# Swap by swap: a minibinder for a RimJ/RimL acetyltransferase

The target is a protein N-acetyltransferase of the RimJ/RimL family, from Eubacteriales.

Target sequence: MLRLRPFKKCDADTVISWIKSEKIFRFWCADRFESYPITGQDLVDQYEGLAGNDDIFHFVMYDENGIAGHFNIRFPDRNDIDTVRLGYVIVDDSRRGQGLGKQMIKMAIDYAFEFMGAQKVTIGVFRENPAALNCYLASGFCDTGVVEHYSCMGEDWECLELEISKAKSQ

Starting binder sequence: MKLKRKKILEVTEADVELLNKLNLDIDSDDEEVIYPARKEVDGEKRWVAFVFNRKTKELSIYLVE

Predicted starting complex, target first:
């Protein structure tokens, strides 16, 4: 049975181990780290550096076989307490094809709506990452039409802004 | 950490149901498992911490800052 818990420092090496290429790394974190690869300690250091600045919370999804996914929830606009954003979404690459991404996104949406009292959840996804885009659309996210641009690996990548509102999550 | 505990709040049956409904990790080996949440307190949504103690099996809720 899949469950959620807060991310712990001991999870970092496993999460980083799921990232098998620079392209996947940039899909996952955009420009948040200067270079690839990073260590689990590099991730922990970033998370500890962020703890005082943003209302951001880190989670793992796990079952009897170990941790299976990771994401965070943050408040991107302190004046809009009803909107949260998912980020750093990734699942164990060795367990693909089992619907883990969709299951994790549902659990994250439920946490945002039920525990955090949010009314809207947002997420960004690169156009060059159609697997993640399709997962989010199948989970009920809608394309807002807003596009952000990132310089990744010497290219201009379009990040699509998606959202889901509480009334539409069921 | 943003979950610095300030004031203990009353735990209701709805709070317990919410913890159970979301399939959150109550089987962790950690002595305390802490979940960030929001509750209405005096008409405003405030940050709280749901703190589950694995040894006592008790849920506590704290107002945080």
């Amino acid at each position: 049975m899949l469950r959620l818990r807060p991310f712990k420092k001991c999870d970092a090496d496993t999460v980083i181990s799921w990232i098998k290429s620079e392209k996947i790394f940039r899909f996952w974190c955009a420009d948040r780290f200067e270079s690839y690869p990073i260590t689990g300690q590099d991730l922990v250091d970033q998370y500890e550096g962020l703890a005082g600045n943003d209302d951001i919370f880190h989670f793992v999804m796990y079952d009897e076989n170990g941790i299976a996914g990771h994401f965070n929830i943050r408040f991107p606009d302190r004046n809009d307490i009803d909107t949260v954003r998912l980020g750093y979404v990734i699942v164990d690459d060795s367990r693909r094809g089992q619907g883990l991404g969709k299951q994790m996104i549902k659990m994250a949406i439920d946490y945002a709506f039920e525990f955090m009292g949010a009314q809207k959840v947002t997420i960004g996804v690169f156009r060059e990452n159609p697997a993640a885009l399709n997962c989010y659309l199948a989970s009920g996210f809608c394309d807002t039409g807003v596009v952000e641009h990132y310089s990744c690996m010497g290219e201009d990548w379009e990040c699509l802004e998606l959202e889901i509102s509480k009334a539409k999550s069921q | 950490m943003k979950l610095k505990r300030k004031k203990i709040l009353e735990v209701t049956e709805a709070d317990v149901e919410l913890l159970n409904k979301l399939n959150l990790d109550i089987d962790s080996d950690d002595e305390e498992v802490i979940y960030p949440a929001r509750k209405e307190v005096d008409g405003e949504k405030r940050w709280v911490a749901f703190v589950f103690n694995r040894k006592t099996k008790e849920l506590s809720i704290y107002l945080v800052e």

Nothing here is measured: every structure and outcome is a computed prediction.

## D25M and A37V

The binder is changed by D25M and A37V, and what follows is weaker predicted binding. In a binder loop, D25 pairs its backbone with target L4, lies against target R5 and hydrogen-bonds to target Y62. On the binder's second strand, A37 touches target F115. The mutant cannot be placed reliably on the target. Losing a polar contact or crowding the strand could be responsible, and the starting design stays.

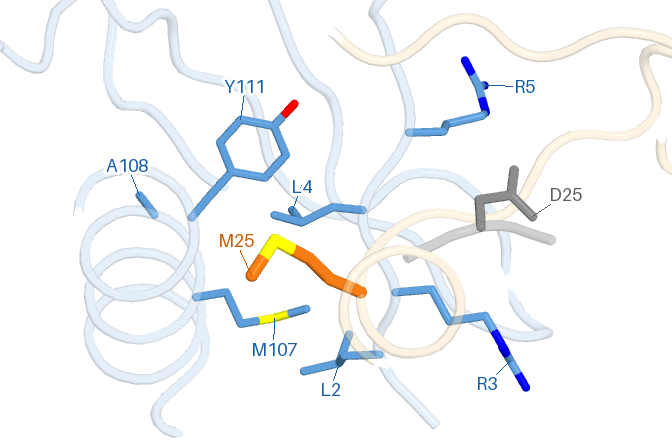
D25M laid onto the earlier pose, with the old side chain gray, the new one orange and target residues, including R3, L4 and R5, blue. These views use one predicted model apiece and draw its polar contacts as dashes; only those that persist from model to model count as bonds in the text.

## K2N and W47I

Introduce K2N and W47I and you get no real shift in predicted binding. Binder position 2, in a loop, only grazes the target either way. On the third strand, W47 rests on target F57, F75 and M116, whereas isoleucine makes no lasting contact. The salt bridge from binder D30 to target K8 also goes, so these contacts look dispensable. Neither swap is kept.

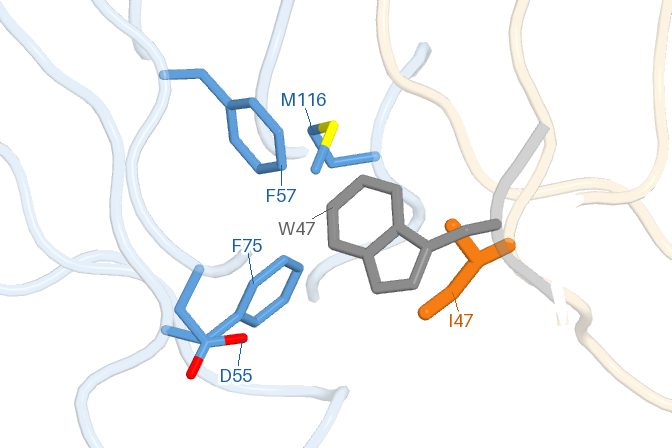
W47I beside target F57, F75 and M116.

## L24Q and A37V

As for L24Q with A37V, the binder is predicted to end up binding worse, and both are dropped. The binder's loop residue L24 sits among target L4, Y111 and F115, a hydrophobic patch that probably suits polar glutamine poorly. However, the mutant has no trustworthy pose, and A37V, present in an earlier loss too, may be the cause.

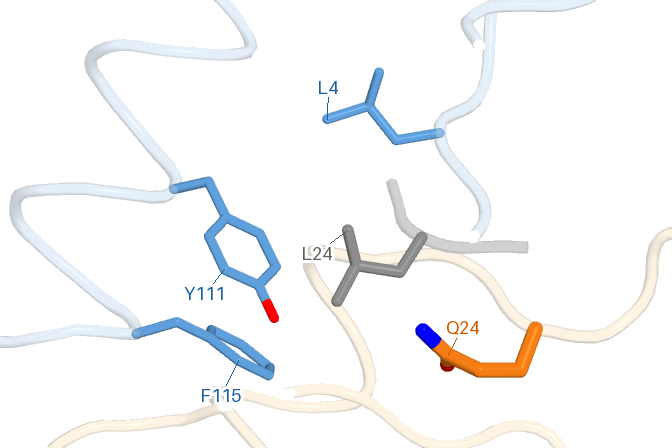
L24Q laid onto the earlier pose, near target L4, Y111 and F115.

## P36A

P36A makes predicted binding little different. On the binder's second strand, proline contacts target F57, F59, Y111 and M116. Alanine retains the packing against F57 and the backbone hydrogen bond to Y111, which suggests that backbone placement matters more here than the ring. The best design so far keeps proline.

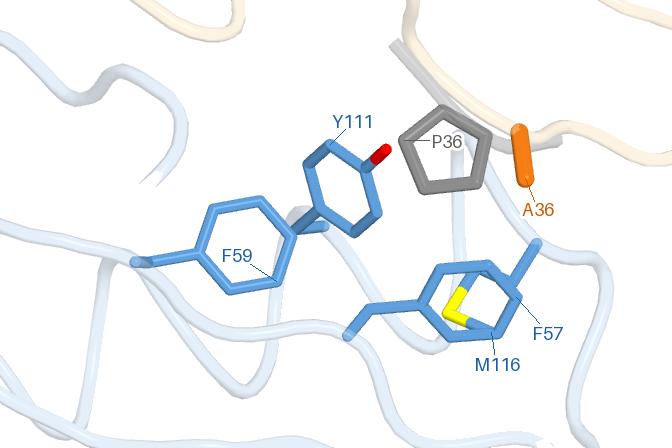
P36A among target F57, F59, Y111 and M116.

## K45P

Here's the takeaway for K45P: predicted binding holds steady. From the binder's third strand, lysine touches target I81, forms a salt bridge with target D82 and hydrogen-bonds to the backbone of target G117. Proline gives all this up. Charged contacts compete with water, which may explain their small net value here. The swap is not carried forward.

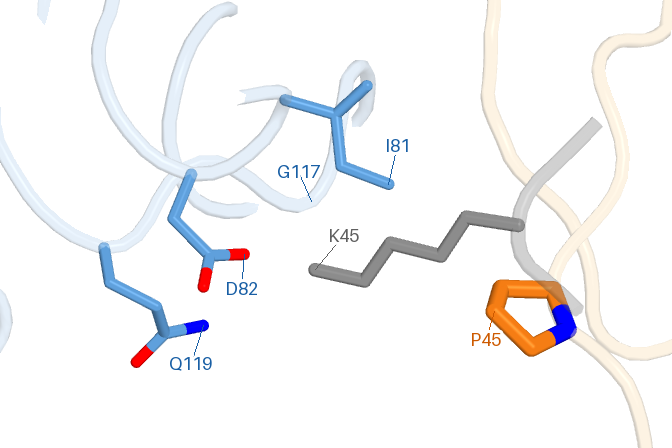
K45P near target I81, D82 and G117.

## K21M and L24Y

The binder takes on K21M and L24Y, with no net effect on predicted binding. In the binder's helix, K21 only brushes target E114, while methionine settles against target D110 and E114. Tyrosine at 24 abandons leucine's hydrophobic patch and just reaches target R3. A gain may be offsetting a loss, or both may be minor. Neither swap stays.

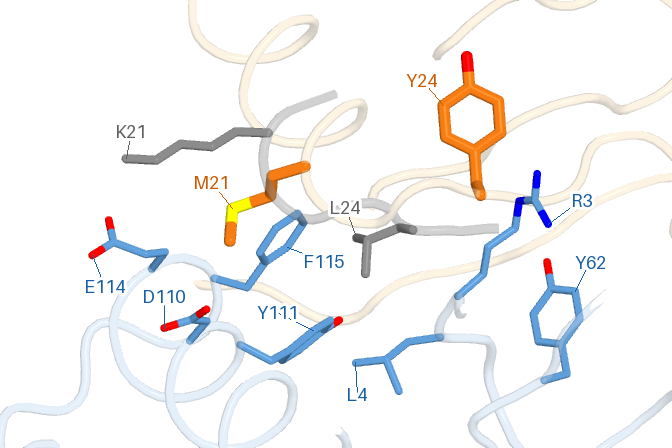
L24Y and K21M with target R3, L4, D110, Y111, E114 and F115.

## K2R

Introduce K2R and you get about the same computed binding. The binder's K2 skims target A51, G52 and D54, and arginine finds no stable partner. The charge is preserved and there is little contact to lose. Lysine remains.

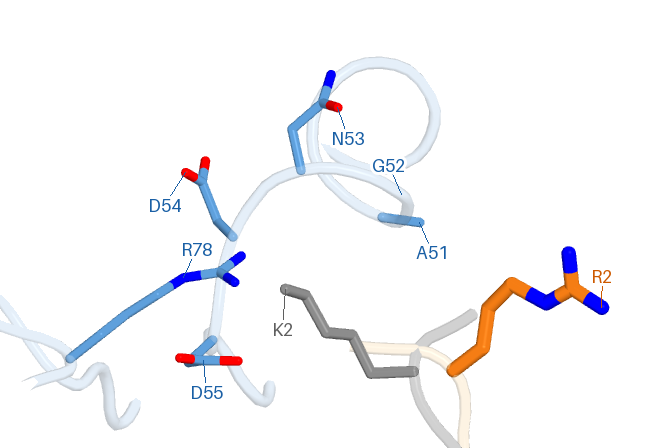
K2R near target A51, G52 and D54.

## K2H

With K2H, the binder is expected to bind about as well as before. Unlike the loosely placed lysine, histidine nestles against target A51 and D54, with hydrogen bonds involving both. Extra contacts in a model need not mean a better design, and this swap is left behind.

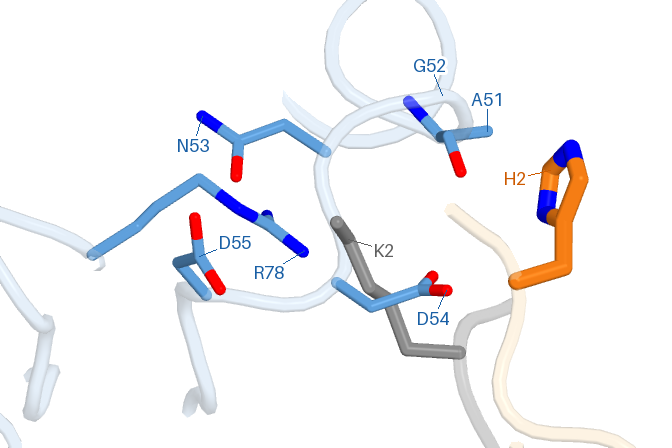
K2H alongside target A51, N53 and D54.

## L3I and L22A

L3I and L22A leave predicted binding essentially unchanged. Binder position 3, in a loop, loses its contact with target F57. In the helix, L22 spans target D110, Y111 and F115, while the shorter alanine reaches only F115. Neither leucine appears essential, though both stay in the best design so far.

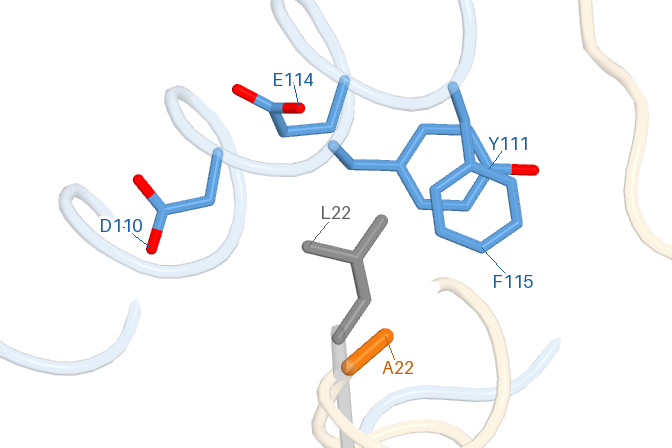
L22A facing target D110, Y111 and F115.

## L24S and R38Y

The takeaway for L24S with R38Y is that predicted binding deteriorates. Serine removes most of the binder's hydrophobic side chain at 24. On the second strand, R38 lies along target F75, I81 and M116 and hydrogen-bonds to the backbones of target I81 and F115. Rigid tyrosine may fit there poorly, but no dependable pose emerges and neither swap is tested alone. Both are discarded.

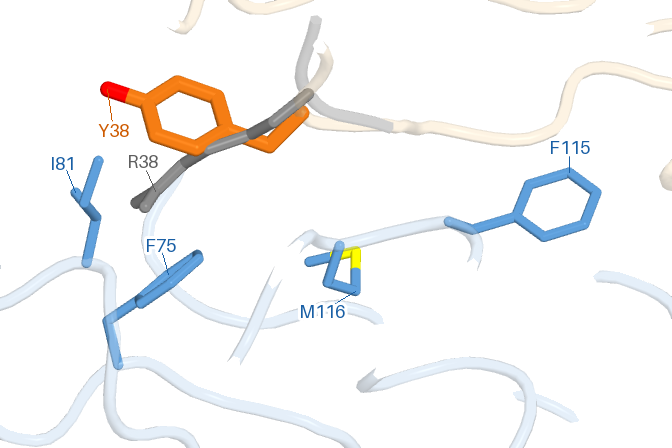
R38Y beside target F75, I81, F115 and M116.

## K2Y

The binder is changed by K2Y, with no net effect on modelled binding. Lysine's faint contacts with target A51, G52 and D54 give way to an equally faint one with A51. Chemically varied replacements all fare alike here, so binder position 2 seems to contribute little. Lysine is retained.

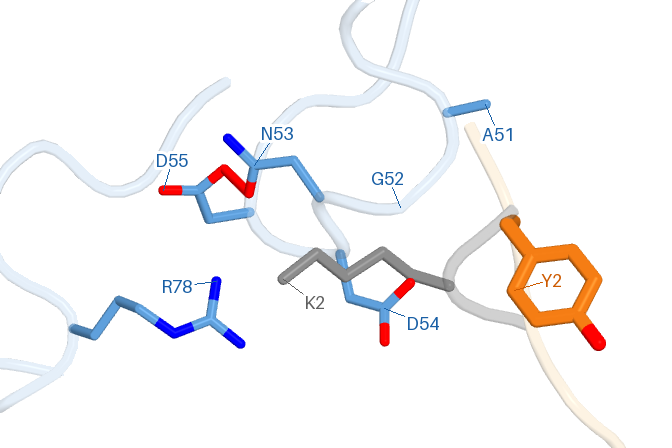
K2Y near target A51, G52 and D54.

## D30N and P36E

Introduce D30N and P36E and you get a decline in predicted binding. Asparagine removes the charge that pairs the binder's loop residue D30 with target K8, while glutamate brings a charge to proline's largely aromatic surroundings. The mutant's placement is uncertain. Since earlier mutants tolerate both alanine at 36 and loss of that salt bridge, burying glutamate is the likelier problem. The pair is dropped.

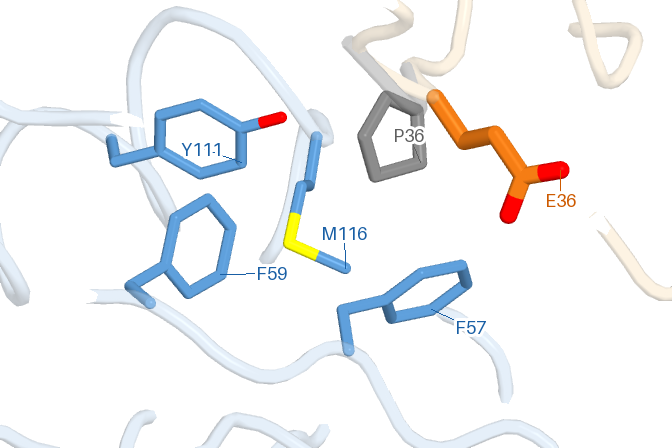
P36E among target F57, F59, Y111 and M116.

## Y35N and A37E

As for Y35N with A37E, the binder is predicted to end up binding far worse. On the binder's second strand, Y35 fits against target R5, P6, Y111 and F115 and hydrogen-bonds to the backbone of target L4. Binder A37 also meets F115. Removing a ring and adding a charge plausibly spoils this hydrophobic surface, although there is no convincing pose to inspect. The starting design stands.

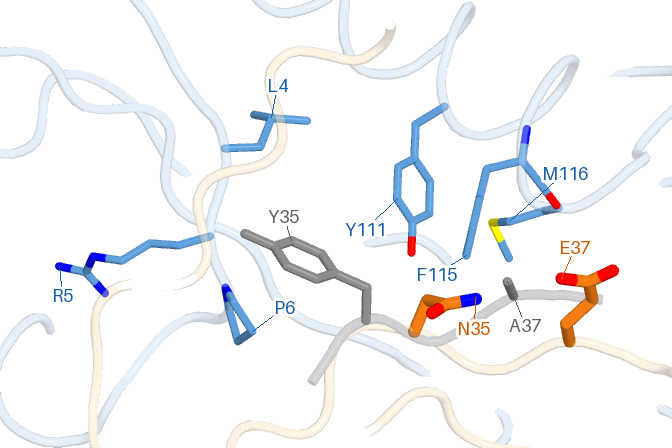
Y35N and A37E near target L4, P6, Y111 and F115.

## L19M and K21R

L19M and K21R make predicted binding stronger. Both lie in the binder's helix. Position 19 only grazes target F115 before and after, but arginine at 21 turns lysine's glancing contact with target E114 into a salt bridge, perhaps through its longer reach. Binder M1 also comes to rest on target D54. The salt bridge is a tempting explanation, though neither swap is isolated. This mutant becomes the best design so far.

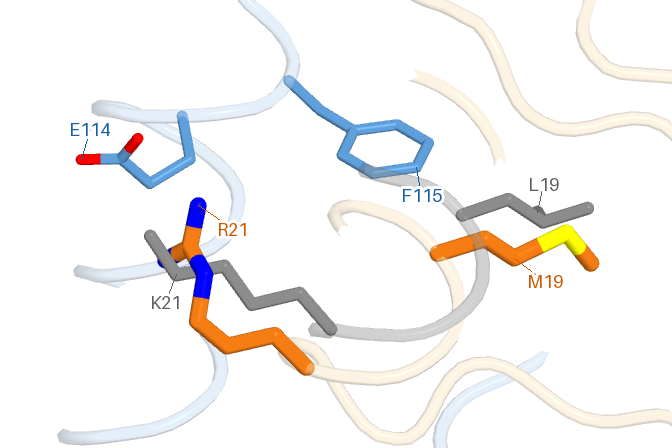
L19M and K21R beside target E114 and F115.

## F50A and K55E

Here's the takeaway for F50A with K55E: computed binding deteriorates. On the binder's third strand, position 50 touches target F115 with either side chain, and loop position 55 has no lasting target partner either way. These contacts do not explain the loss. Removing the ring might loosen the binder's own core, or the charge reversal might matter. Neither swap is adopted.

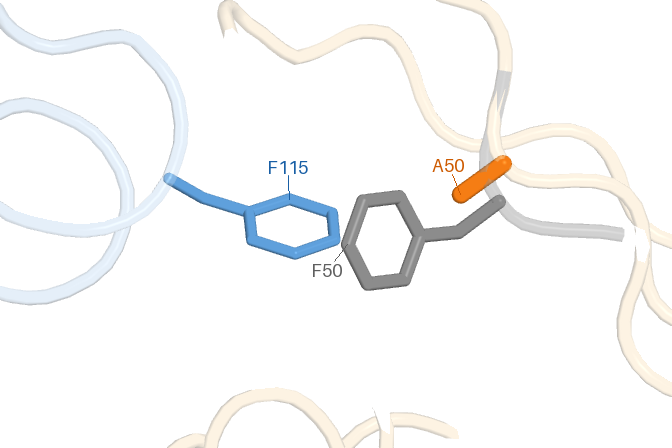
F50A next to target F115.

## Y35K

The binder is changed by Y35K, and what follows is a severe impairment of predicted binding. In the best design so far, tyrosine lies against target R5, P6 and Y111 and hydrogen-bonds to the backbone of target L4. With lysine, the binder finds no reliable placement. This swap stands alone, so position 35 is responsible, probably because a flexible, charged chain cannot replace a flat ring in hydrophobic surroundings. Lysine is rejected.

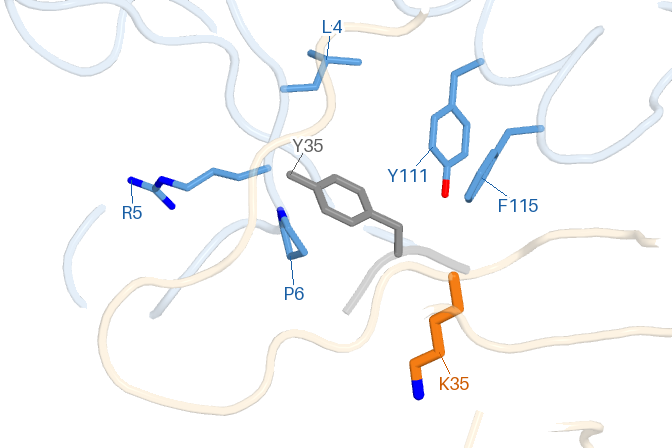
Y35K among target L4, R5, P6, Y111 and F115.

## M19Y and I26T

Introduce M19Y and I26T and you get an improvement in predicted binding. Tyrosine at binder position 19, like methionine, only brushes target F115. In the binder's loop, I26 skims target Y62, and threonine lightly touches target R3 as well. The clearer changes are next door: target R3 gains a hydrogen bond with the backbone of binder L24 and a salt bridge with binder D27. The loop may be sitting more favorably, but neither swap can take the credit alone. Both are carried forward.

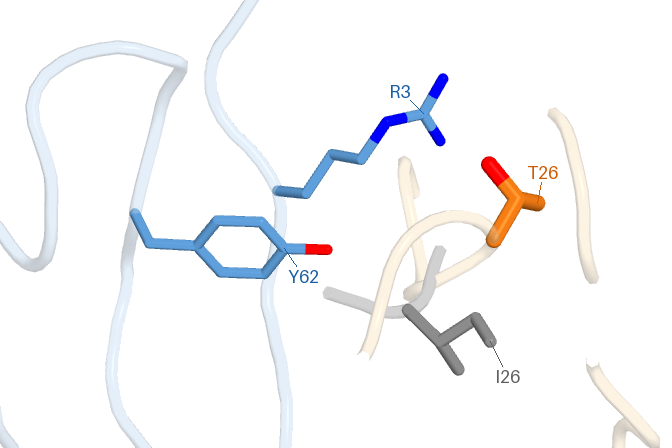
I26T near target R3 and Y62.

## Y35F

As for Y35F, the binder is predicted to end up binding far better. Removing tyrosine's hydroxyl costs the hydrogen bond to the backbone of target L4. The ring keeps its contacts with target R5, P6, Y111 and F115, and now also presses against target L4 and F59. Nearby, binder N23 gains packing with target R3, and binder L24 with target L4. Burying the hydroxyl probably costs more than its hydrogen bond repays, which fits the poor showing of the mutants with lysine or asparagine here. The swap is kept.

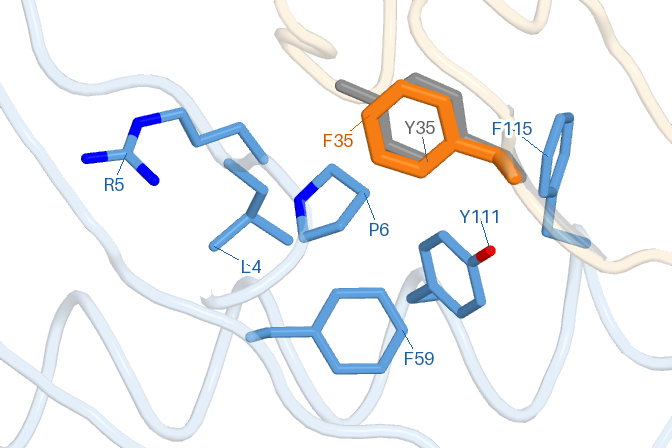
Y35F among target L4, R5, P6, F59, Y111 and F115.

## The final design

The best design overall carries L19Y, K21R, I26T and Y35F. It is predicted to bind far better than the starting design, and its interface is modelled with confidence.

Final binder sequence: MKLKRKKILEVTEADVELYNRLNLDTDSDDEEVIFPARKEVDGEKRWVAFVFNRKTKELSIYLVE

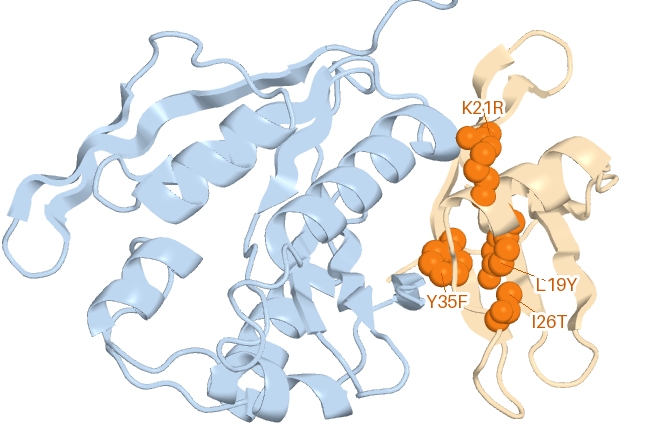
The whole final complex, with the target pale blue, the binder pale orange and the side chains that differ from the start as orange spheres.

## What this target wants from a binder

Above all, the predictions favor a nonpolar aromatic ring at binder position 35, where phenylalanine fits among target L4, P6, F59, Y111 and F115. Beside it they favor compact, uncharged residues: proline or alanine at 36, and probably alanine at 37. Binder L18, L22, L24 and F50 add hydrophobic cover around target F115, although alanine at 22 and tyrosine at 24 are tolerated in paired swaps.

Around this center, the favored design pairs binder R21 with target E114 and binder D27 with target R3. Backbone hydrogen bonds link binder N23 and D25 to target L4, and binder R38 to target F115. Binder Y19 and T26 belong to this favored combination too, though, like R21, they are supported only by paired swaps. Binder positions 2, 3, 45 and 47 appear forgiving.

The predictions argue most strongly against a charged or small polar residue at 35. With less certainty, since the swaps come in pairs, they also disfavor glutamate at 36 or 37, valine at 37, serine or glutamine at 24, methionine at 25, tyrosine at 38 and loss of the ring at 50.